Designing an antibody Fv against a BON domain-containing protein

The target is a BON domain-containing protein from Cyanophyceae: MGWFDRIFGKKAPENAKVNPAPSTPDIPPERVGLNGEYDDSGLAKRVALAFDNDSALTDEDRLWVAQTGSTVVLKGTVSDQATLDKMISVAHNVQGASVVDSSQVTVSA

The starting Fv, numbered sequentially along each chain: VH: EVKLEESGGGLVQPGGSMKLSCAASGFTFSYHYMDWVRQSPEKGLEWVAEIRTKSNGYATNYAESVKGRFTISRDDSRSVVYLQMNNLKPEDTGIYYCTGLFFEYWGQGTTLTVSS VL: DIVLTQSPASLAVSLGQRATISCRASESFSEAQLGFLNWFQQKAGQPPKFLIYAVSKLHSGVPARFSGSGSGTDFSLIIHPVEEDDTAVYFCQQELKLPYTFGGGTKLEIK

Predicted complex (target, then binder):
């Protein structure tokens, strides 16, 4: 079970993209959905997809990704600090992510 | 196993002061936010205060009803969180729980009674 | 503040039947915010116990007869089949915004 399915309870849409072009220019970057449409949760969905696209992150199933505005919130447990650092970097590279808040993450093997 | 043990409760007159302590073990205390939650028959469960980690500058947050009267603090070397409570009011009466790993673990609580 | 309104305040359910407990939030939760809505169980004389996180995810050791669902402003905890051990008060809780808030609780009794 991948990140997207675990967090959102459904498979990502066919043709989903981490950084799709917005369908209209006035969609805020954090509200751009997986196909460029307006989506209140677009940033979080695209971050979950980005985590699914990284094979080093697929085994981290004790961590949750959420969104408040343009902030990506990580909560839960990750196996080691190097993996957390990678997750923060991957999330920051998703268009619309202004802050990645990892303050609620525990590192525990 | 994770253990949280509150102490310091008791009977105090209105306007008085009390300091609660919570001793933590079974996890890396310094990596986690710590919170206080109180419970009374009249108000149910009510979040009181939170202290964050060193990497967050030990930022604190308070419920409006206790802001200015209560101070949360922590000692990472001893794995203890504190709640200093001043100018106590009858509505502060209740069971005070220490919580860790956000709200995953709870202590057994310590009872504060503010009464004349 | 996000107000969580639970209904009913108390519920008496026959052994083996279904209990449904509702929680209504004063602000809507988007799909990306469902991780901030949890449920707790509290038995008499004990602290609250973490039951369900992220609307529907069971905490470790919680029996499969507990389930959660919901979106937007409307969330539910369902217990089916109800057992005697389920006598408790149940609280929903949000951590979407400070101050963190709890519902008023729903007392479940076995009749």
């Amino acid at each position: 079970m991948g990140w997207f399915d675990r967090i959102f309870g459904k498979k990502a849409p066919e043709n989903a993209k981490v950084n799709p072009a917005p369908s209209t220019p006035d969609i805020p970057p954090e509200r751009v959905g997986l196909n460029g449409e307006y989506d209140d949760s677009g940033l979080a969905k695209r971050v979950a997809l980005a985590f699914d696209n990284d094979s080093a992150l697929t085994d981290e199933d004790r961590l949750w990704v959420a969104q408040t505005g343009s902030t990506v919130v990580l909560k839960g447990t990750v196996s080691d600090q190097a993996t957390l650092d990678k997750m923060i970097s991957v999330a920051h590279n998703v268009q619309g992510a202004s802050v990645v808040d990892s303050s609620q993450v525990t590192v525990s093997a | 196993e994770v253990k949280l043990e509150e102490s310091g409760g008791g009977l105090v007159q209105p306007g008085g002061s009390m300091k609660l302590s919570c001793a933590a073990s079974g996890f890396t205390f310094s990596y986690h936010y710590m919170d206080w939650v109180r419970q009374s028959p009249e108000k149910g469960l009510e979040w009181v205060a939170e202290i964050r980690t060193k990497s967050n500058g030990y930022a604190t947050n308070y419920a409006e009803s206790v802001k200015g009267r209560f101070t949360i603090s922590r000692d990472d070397s001893r794995s203890v969180v504190y709640l200093q409570m001043n100018n106590l009011k009858p509505e502060d009466t209740g069971i005070y729980y220490c919580t860790g790993l956000f709200f995953e673990y709870w202590g057994q609580g310590t009872t504060l009674t503010v009464s004349s | 503040d996000i107000v969580l309104t639970q209904s009913p305040a108390s519920l008496a359910v026959s052994l083996g039947q279904r209990a449904t407990i509702s929680c209504r939030a004063s602000e809507s939760f988007s799909e990306a915010q469902l991780g901030f809505l949890n449920w707790f169980q509290q038995k008499a004389g004990q602290p609250p116990k973490f039951l369900i996180y992220a609307v529907s995810k069971l905490h470790s050791g919680v029996p499969a007869r507990f389930s959660g669902s919901g979106s937007g402003t409307d969330f539910s905890l369902i217990i089916h089949p109800v057992e005697e051990d389920d006598t408790a008060v149940y609280f929903c809780q949000q951590e979407l915004k400070l101050p963190y808030t709890f519902g008023g609780g729903t007392k479940l009794e076995i009749k």

Every structure and binding outcome here comes from computation, with nothing measured.

1. Q: What happens when the starting design receives VL S30H and VL F36I, both in CDR-L1? A: Predicted affinity is lower. Originally, VL S30 hydrogen-bonds to target S41, and VL F36 rests against target A66 and V73. The variant cannot be placed reliably on the target. Isoleucine may cover that surface less well than a flat ring, but either swap could be responsible. The starting design remains the parent, the best design so far.

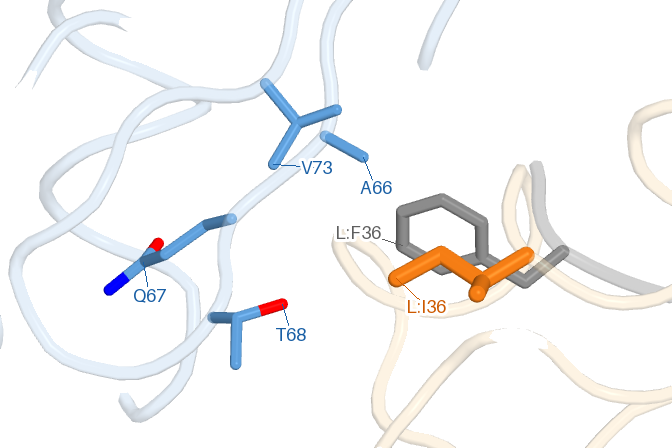
VL F36I near target A66, Q67, T68 and V73, with the old side chain gray, the new one orange and target residues blue. Each close-up shows one of several predicted models, with close polar atoms joined by dashes; a bond that most other predictions lack is treated as absent in the text.

2. Q: What does VH N56F do in CDR-H2? A: It is predicted to strengthen binding. The asparagine only grazes target S103, whereas phenylalanine packs against target V99, plausibly burying nonpolar surface. The pose also shifts, forming hydrogen bonds from VH H32 to the target S103 backbone, VH Y33 to target D101, and the VL G35 backbone to target K75. Packing is lost between VH H32 and target T106, VH Y33 and target Q104, and VH F102 and target K75. The gain may therefore extend beyond the new ring. This variant becomes the parent.

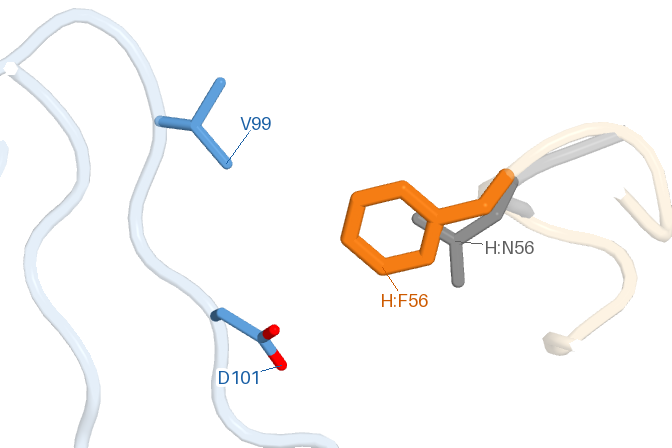
VH N56F near target V99 and D101, with the old binder laid onto the new pose.

3. Q: How does CDR-L1 respond to VL A32N with VL F36G? A: The pair is computed to be strongly unfavorable. In the parent, VL A32 nestles against target S41, and its backbone hydrogen-bonds to target S41 and Q67. VL F36 now spreads across target A66, Q67, T68, V73 and K75. No dependable pose emerges for the variant. Asparagine may crowd a close fit, while glycine removes the ring entirely. Neither swap is kept.

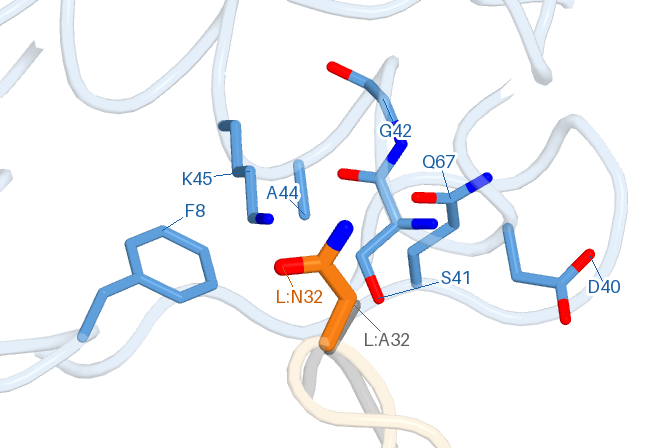
VL A32N near target S41, Q67 and their neighbors, overlaid on the parent's pose.

4. Q: What follows from VH F102Y in CDR-H3 together with VL F36A? A: The model makes binding much less likely. VH F102 lies against target Q104 in the parent, and tyrosine adds a hydroxyl that may be hard to accommodate. Alanine at VL 36 is probably too small to cover the surface around target A66 and V73. With no reliable pose, the two effects cannot be separated. The parent stays.

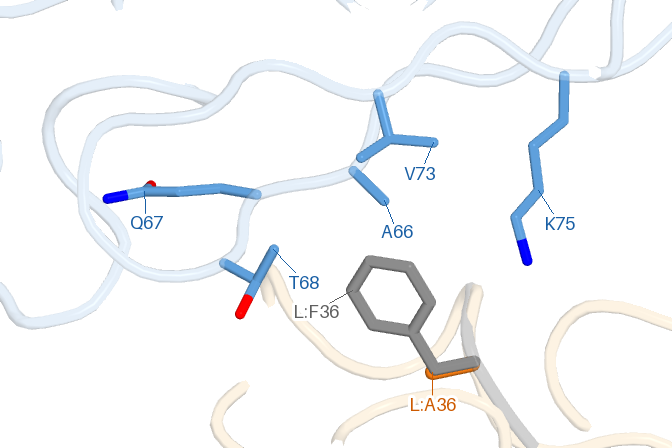
VL F36A near target A66, Q67, T68, V73 and K75, overlaid on the parent's pose.

5. Q: How does VH L101Y in CDR-H3 fare alongside VL S30Q? A: These swaps are predicted to weaken binding. The parent's VH L101 just brushes target T106, and VL S30 hydrogen-bonds to target S41. Both replacements are larger, but the variant's position is too uncertain to show whether either clashes. Both are dropped.

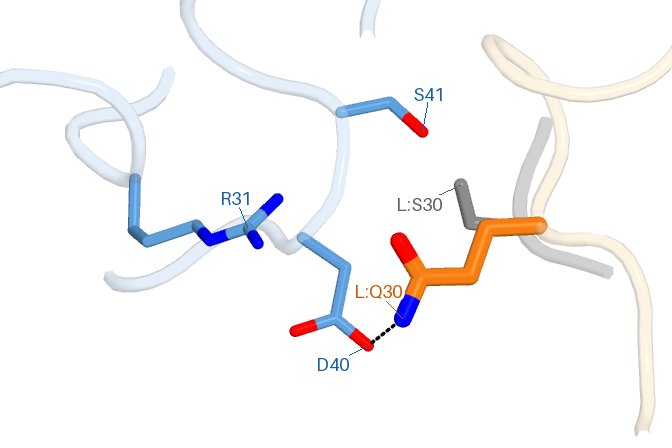
VL S30Q near target R31, D40 and S41.

6. Q: What is the effect of VL Q33G in CDR-L1 plus VL A54P in CDR-L2? A: Predicted affinity is far lower. VL Q33 makes only glancing contact with target Q67, while VL A54 sits against target W64. The variant finds no convincing pose. Glycine loosens a backbone and proline constrains it, so either might disturb its loop. The parent is unchanged.

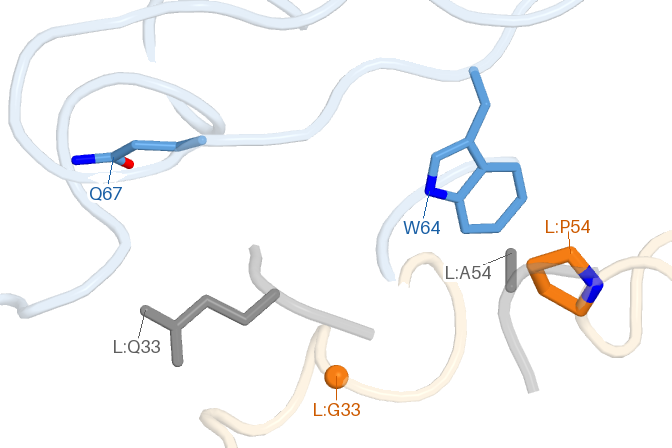
VL A54P and VL Q33G near target W64 and Q67, overlaid on the parent's pose.

7. Q: What comes of combining VH F102L with VL E95Y in CDR-L3? A: The combination is computed to be highly unfavorable. In the parent, VH F102 packs against target Q104, and VL E95 forms a salt bridge with target K75. Tyrosine has no negative charge to sustain that bridge, making it a reasonable suspect. However, the variant has no trustworthy pose, and the leucine may contribute. Neither is carried forward.

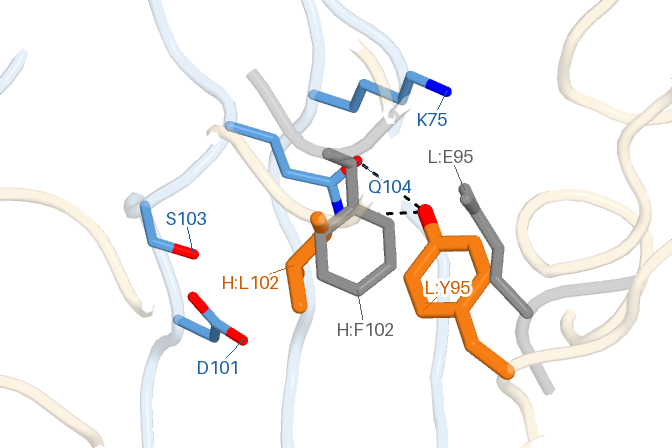
VH F102L and VL E95Y near target K75, D101, S103 and Q104.

8. Q: What do VH Y31F in CDR-H1 and VL E31D in CDR-L1 do together? A: By the model, this variant is less likely to bind. VH Y31 hardly meets target S103. VL E31, by contrast, packs against target F8, forms salt bridges with target K10 and K45, and hydrogen-bonds through its backbone to target S41, despite the like charge of nearby target D39. The shorter aspartate may struggle to reach the lysines, though there is no reliable pose to confirm this. The parent stands.

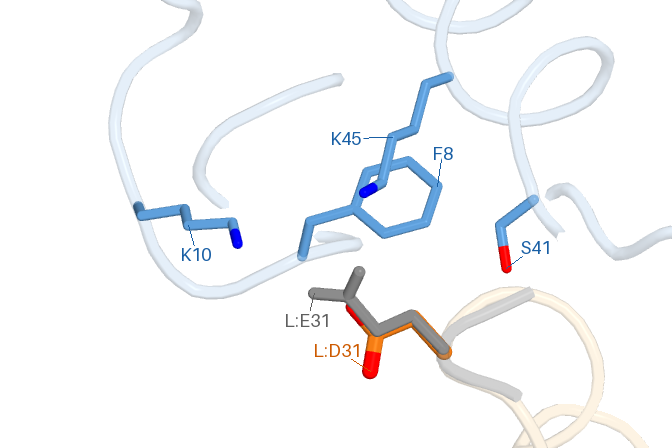
VL E31D near target F8, K10, S41 and K45.

9. Q: What happens with VL Q33E and the framework swap VL Y53L? A: The pair is predicted to strengthen binding greatly. VL E33 skims target Q67 just as glutamine did. VL L53 lightly touches target K75, where tyrosine had no consistent target contact, and VL A32 gains packing against target Q67. These small changes do not explain so large a gain, and neither swap is tested alone. Both enter the parent.

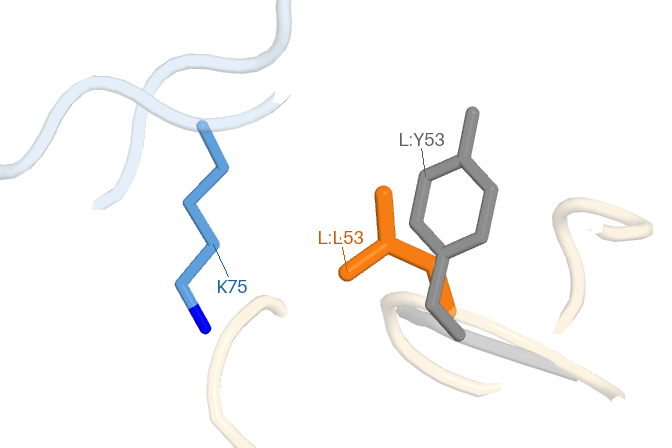
VL Y53L near target K75.

10. Q: How does the design respond to VL K57M in CDR-L2 with VL E95D? A: Predicted affinity is higher. Lysine at VL 57 packs against target W64, while methionine also reaches target R62 and L63. An uncharged, flexible side chain plausibly suits this patch beside an arginine. VL D95 keeps the salt bridge to target K75 but loses glutamate's hydrogen bond to target Q104. Elsewhere, VH L101 settles against target T106. The swaps share the credit and are both kept.

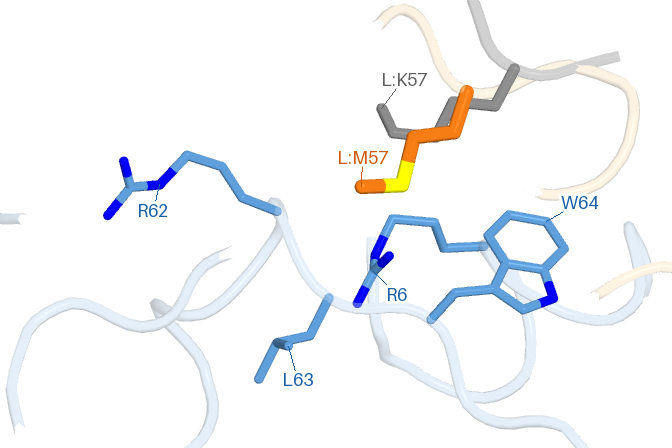
VL K57M near target R6, R62, L63 and W64.

11. Q: What results from leucine at two sites, VH F102L and VL F36L? A: The result is computed to be unfavorable. VH L102 still packs against target Q104, but VL L36 retains only target A66, giving up target Q67, T68, V73 and K75. New packing of VH L101 on target Q104 and a hydrogen bond from VL N38 to target K75 apparently fail to compensate. Losing the broad ring is the likelier cause, consistent with the other swaps at VL 36. The parent is retained.

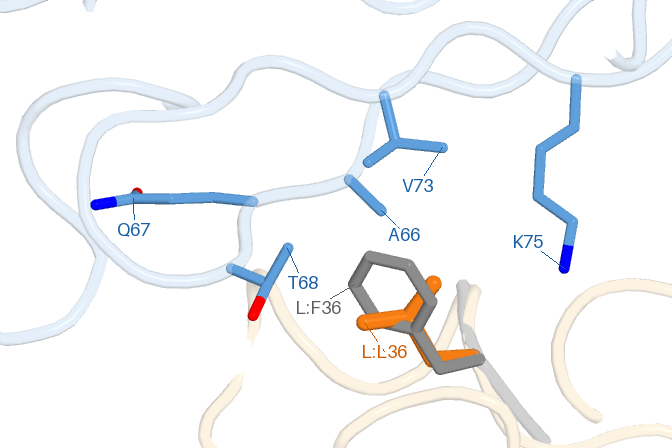
VL F36L near target A66, Q67, T68, V73 and K75.

12. Q: What does VL E31I do on its own? A: It is predicted to weaken binding sharply. Isoleucine keeps the packing against target F8 but loses the salt bridges to target K10 and K45 and the backbone hydrogen bond to target S41. Removing the charge near target D39 does not appear to make up for this. Together with trial 8, this suggests a need for both negative charge and reach. Glutamate stays.

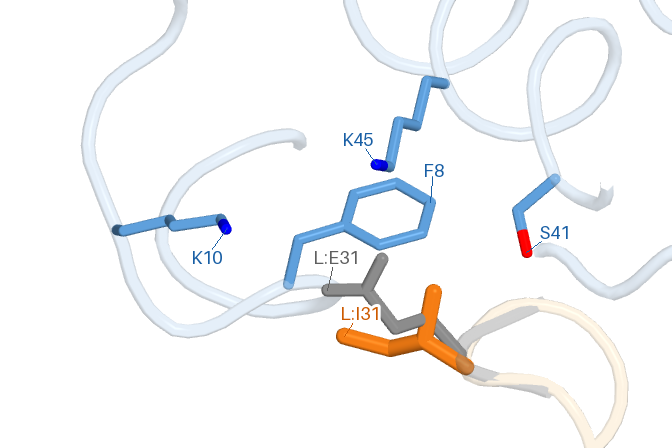
VL E31I near target F8, K10, S41 and K45.

13. Q: And what about VL S30D alone? A: Binding becomes less likely, by the model. Aspartate preserves serine's hydrogen bond to target S41 but also presses against target D40. Repulsion between the two acids probably outweighs the added packing. The swap is discarded.

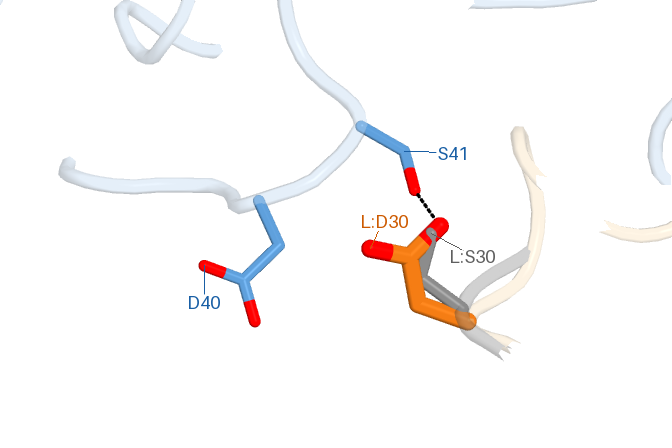
VL S30D near target D40 and S41.

14. Q: What is the outcome of VH Y105K in CDR-H3 with VL E33D? A: Predicted affinity is much lower. In the parent, VH Y105 and VL E33 only graze target T106 and Q67, respectively, and the variant has no dependable pose. Such light contacts do not account for the loss, although either residue might help shape its loop. The parent carries on.

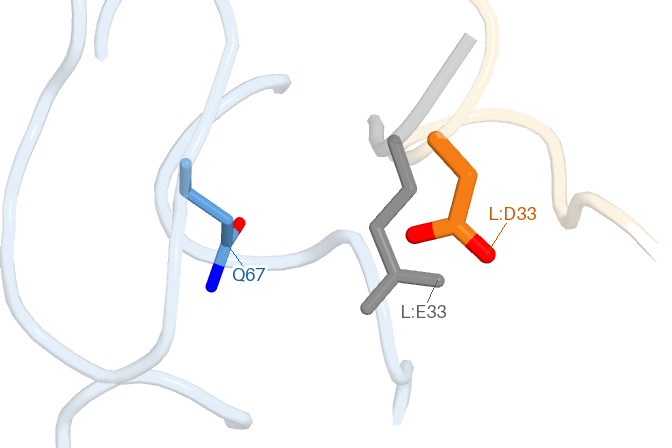
VL E33D near target Q67.

15. Q: How do VH F102I and VL S30Y fare together? A: They are computed to be favorable. Isoleucine maintains the packing against target Q104, and neighboring VH L101 moves its contact from target T106 to Q104. VL Y30 trades the hydrogen bond to target S41 for packing against target D40, which a neutral ring can do without aspartate's repulsion. Either swap may drive the gain, and both are kept.

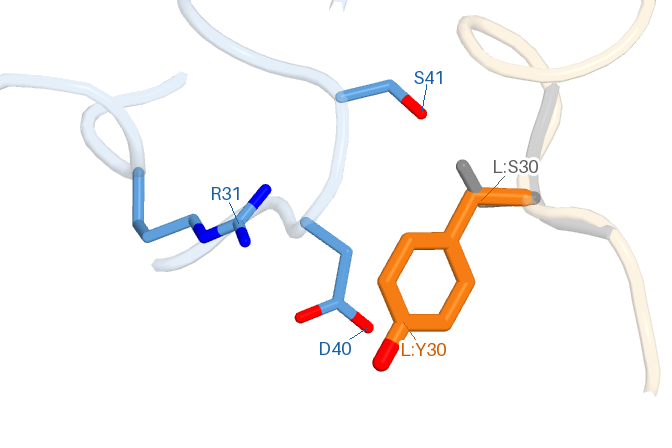
VL S30Y near target R31, D40 and S41.

The best design overall carries VH N56F and F102I with VL S30Y, Q33E, Y53L, K57M and E95D. It has a confidently modelled interface and far higher predicted affinity than the starting design.

Its sequence is: VH: EVKLEESGGGLVQPGGSMKLSCAASGFTFSYHYMDWVRQSPEKGLEWVAEIRTKSFGYATNYAESVKGRFTISRDDSRSVVYLQMNNLKPEDTGIYYCTGLIFEYWGQGTTLTVSS VL: DIVLTQSPASLAVSLGQRATISCRASESFYEAELGFLNWFQQKAGQPPKFLILAVSMLHSGVPARFSGSGSGTDFSLIIHPVEEDDTAVYFCQQDLKLPYTFGGGTKLEIK

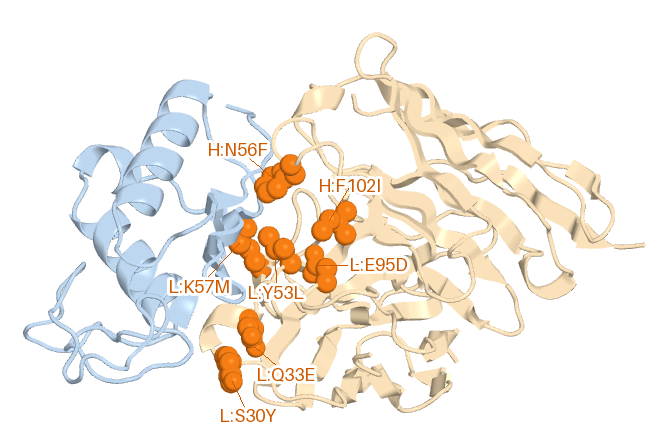
The final complex, with the target pale blue, the binder pale orange and side chains that differ from the start as orange spheres.

What, then, does this target want? The predictions favor acids facing its lysines: glutamate at VL 31 for target K10 and K45, and an acid at VL 95 for target K75. They favor phenylalanine at VL 36 across the strand surface around target A66 and V73, and at VH 56 against target V99. Nonpolar side chains suit the other packing sites, with VL A54 and M57 at target W64, VL L53 at target K75, and VH L101 and I102 at target Q104. Neutral VL Y30 fits beside target D40, and small VL A32 lies close to target S41 and Q67. VH H32, Y33 and Y105 supply hydrogen bonds to target S103, D101 and T106, respectively.

The clearest things to avoid, according to the predictions, are replacing the acid at VL 31 with a nonpolar residue and placing an acid at VL 30. Paired swaps also argue, less directly, against smaller side chains at VL 36, an uncharged residue at VL 95, and glycine or aspartate in place of the retained VL E33.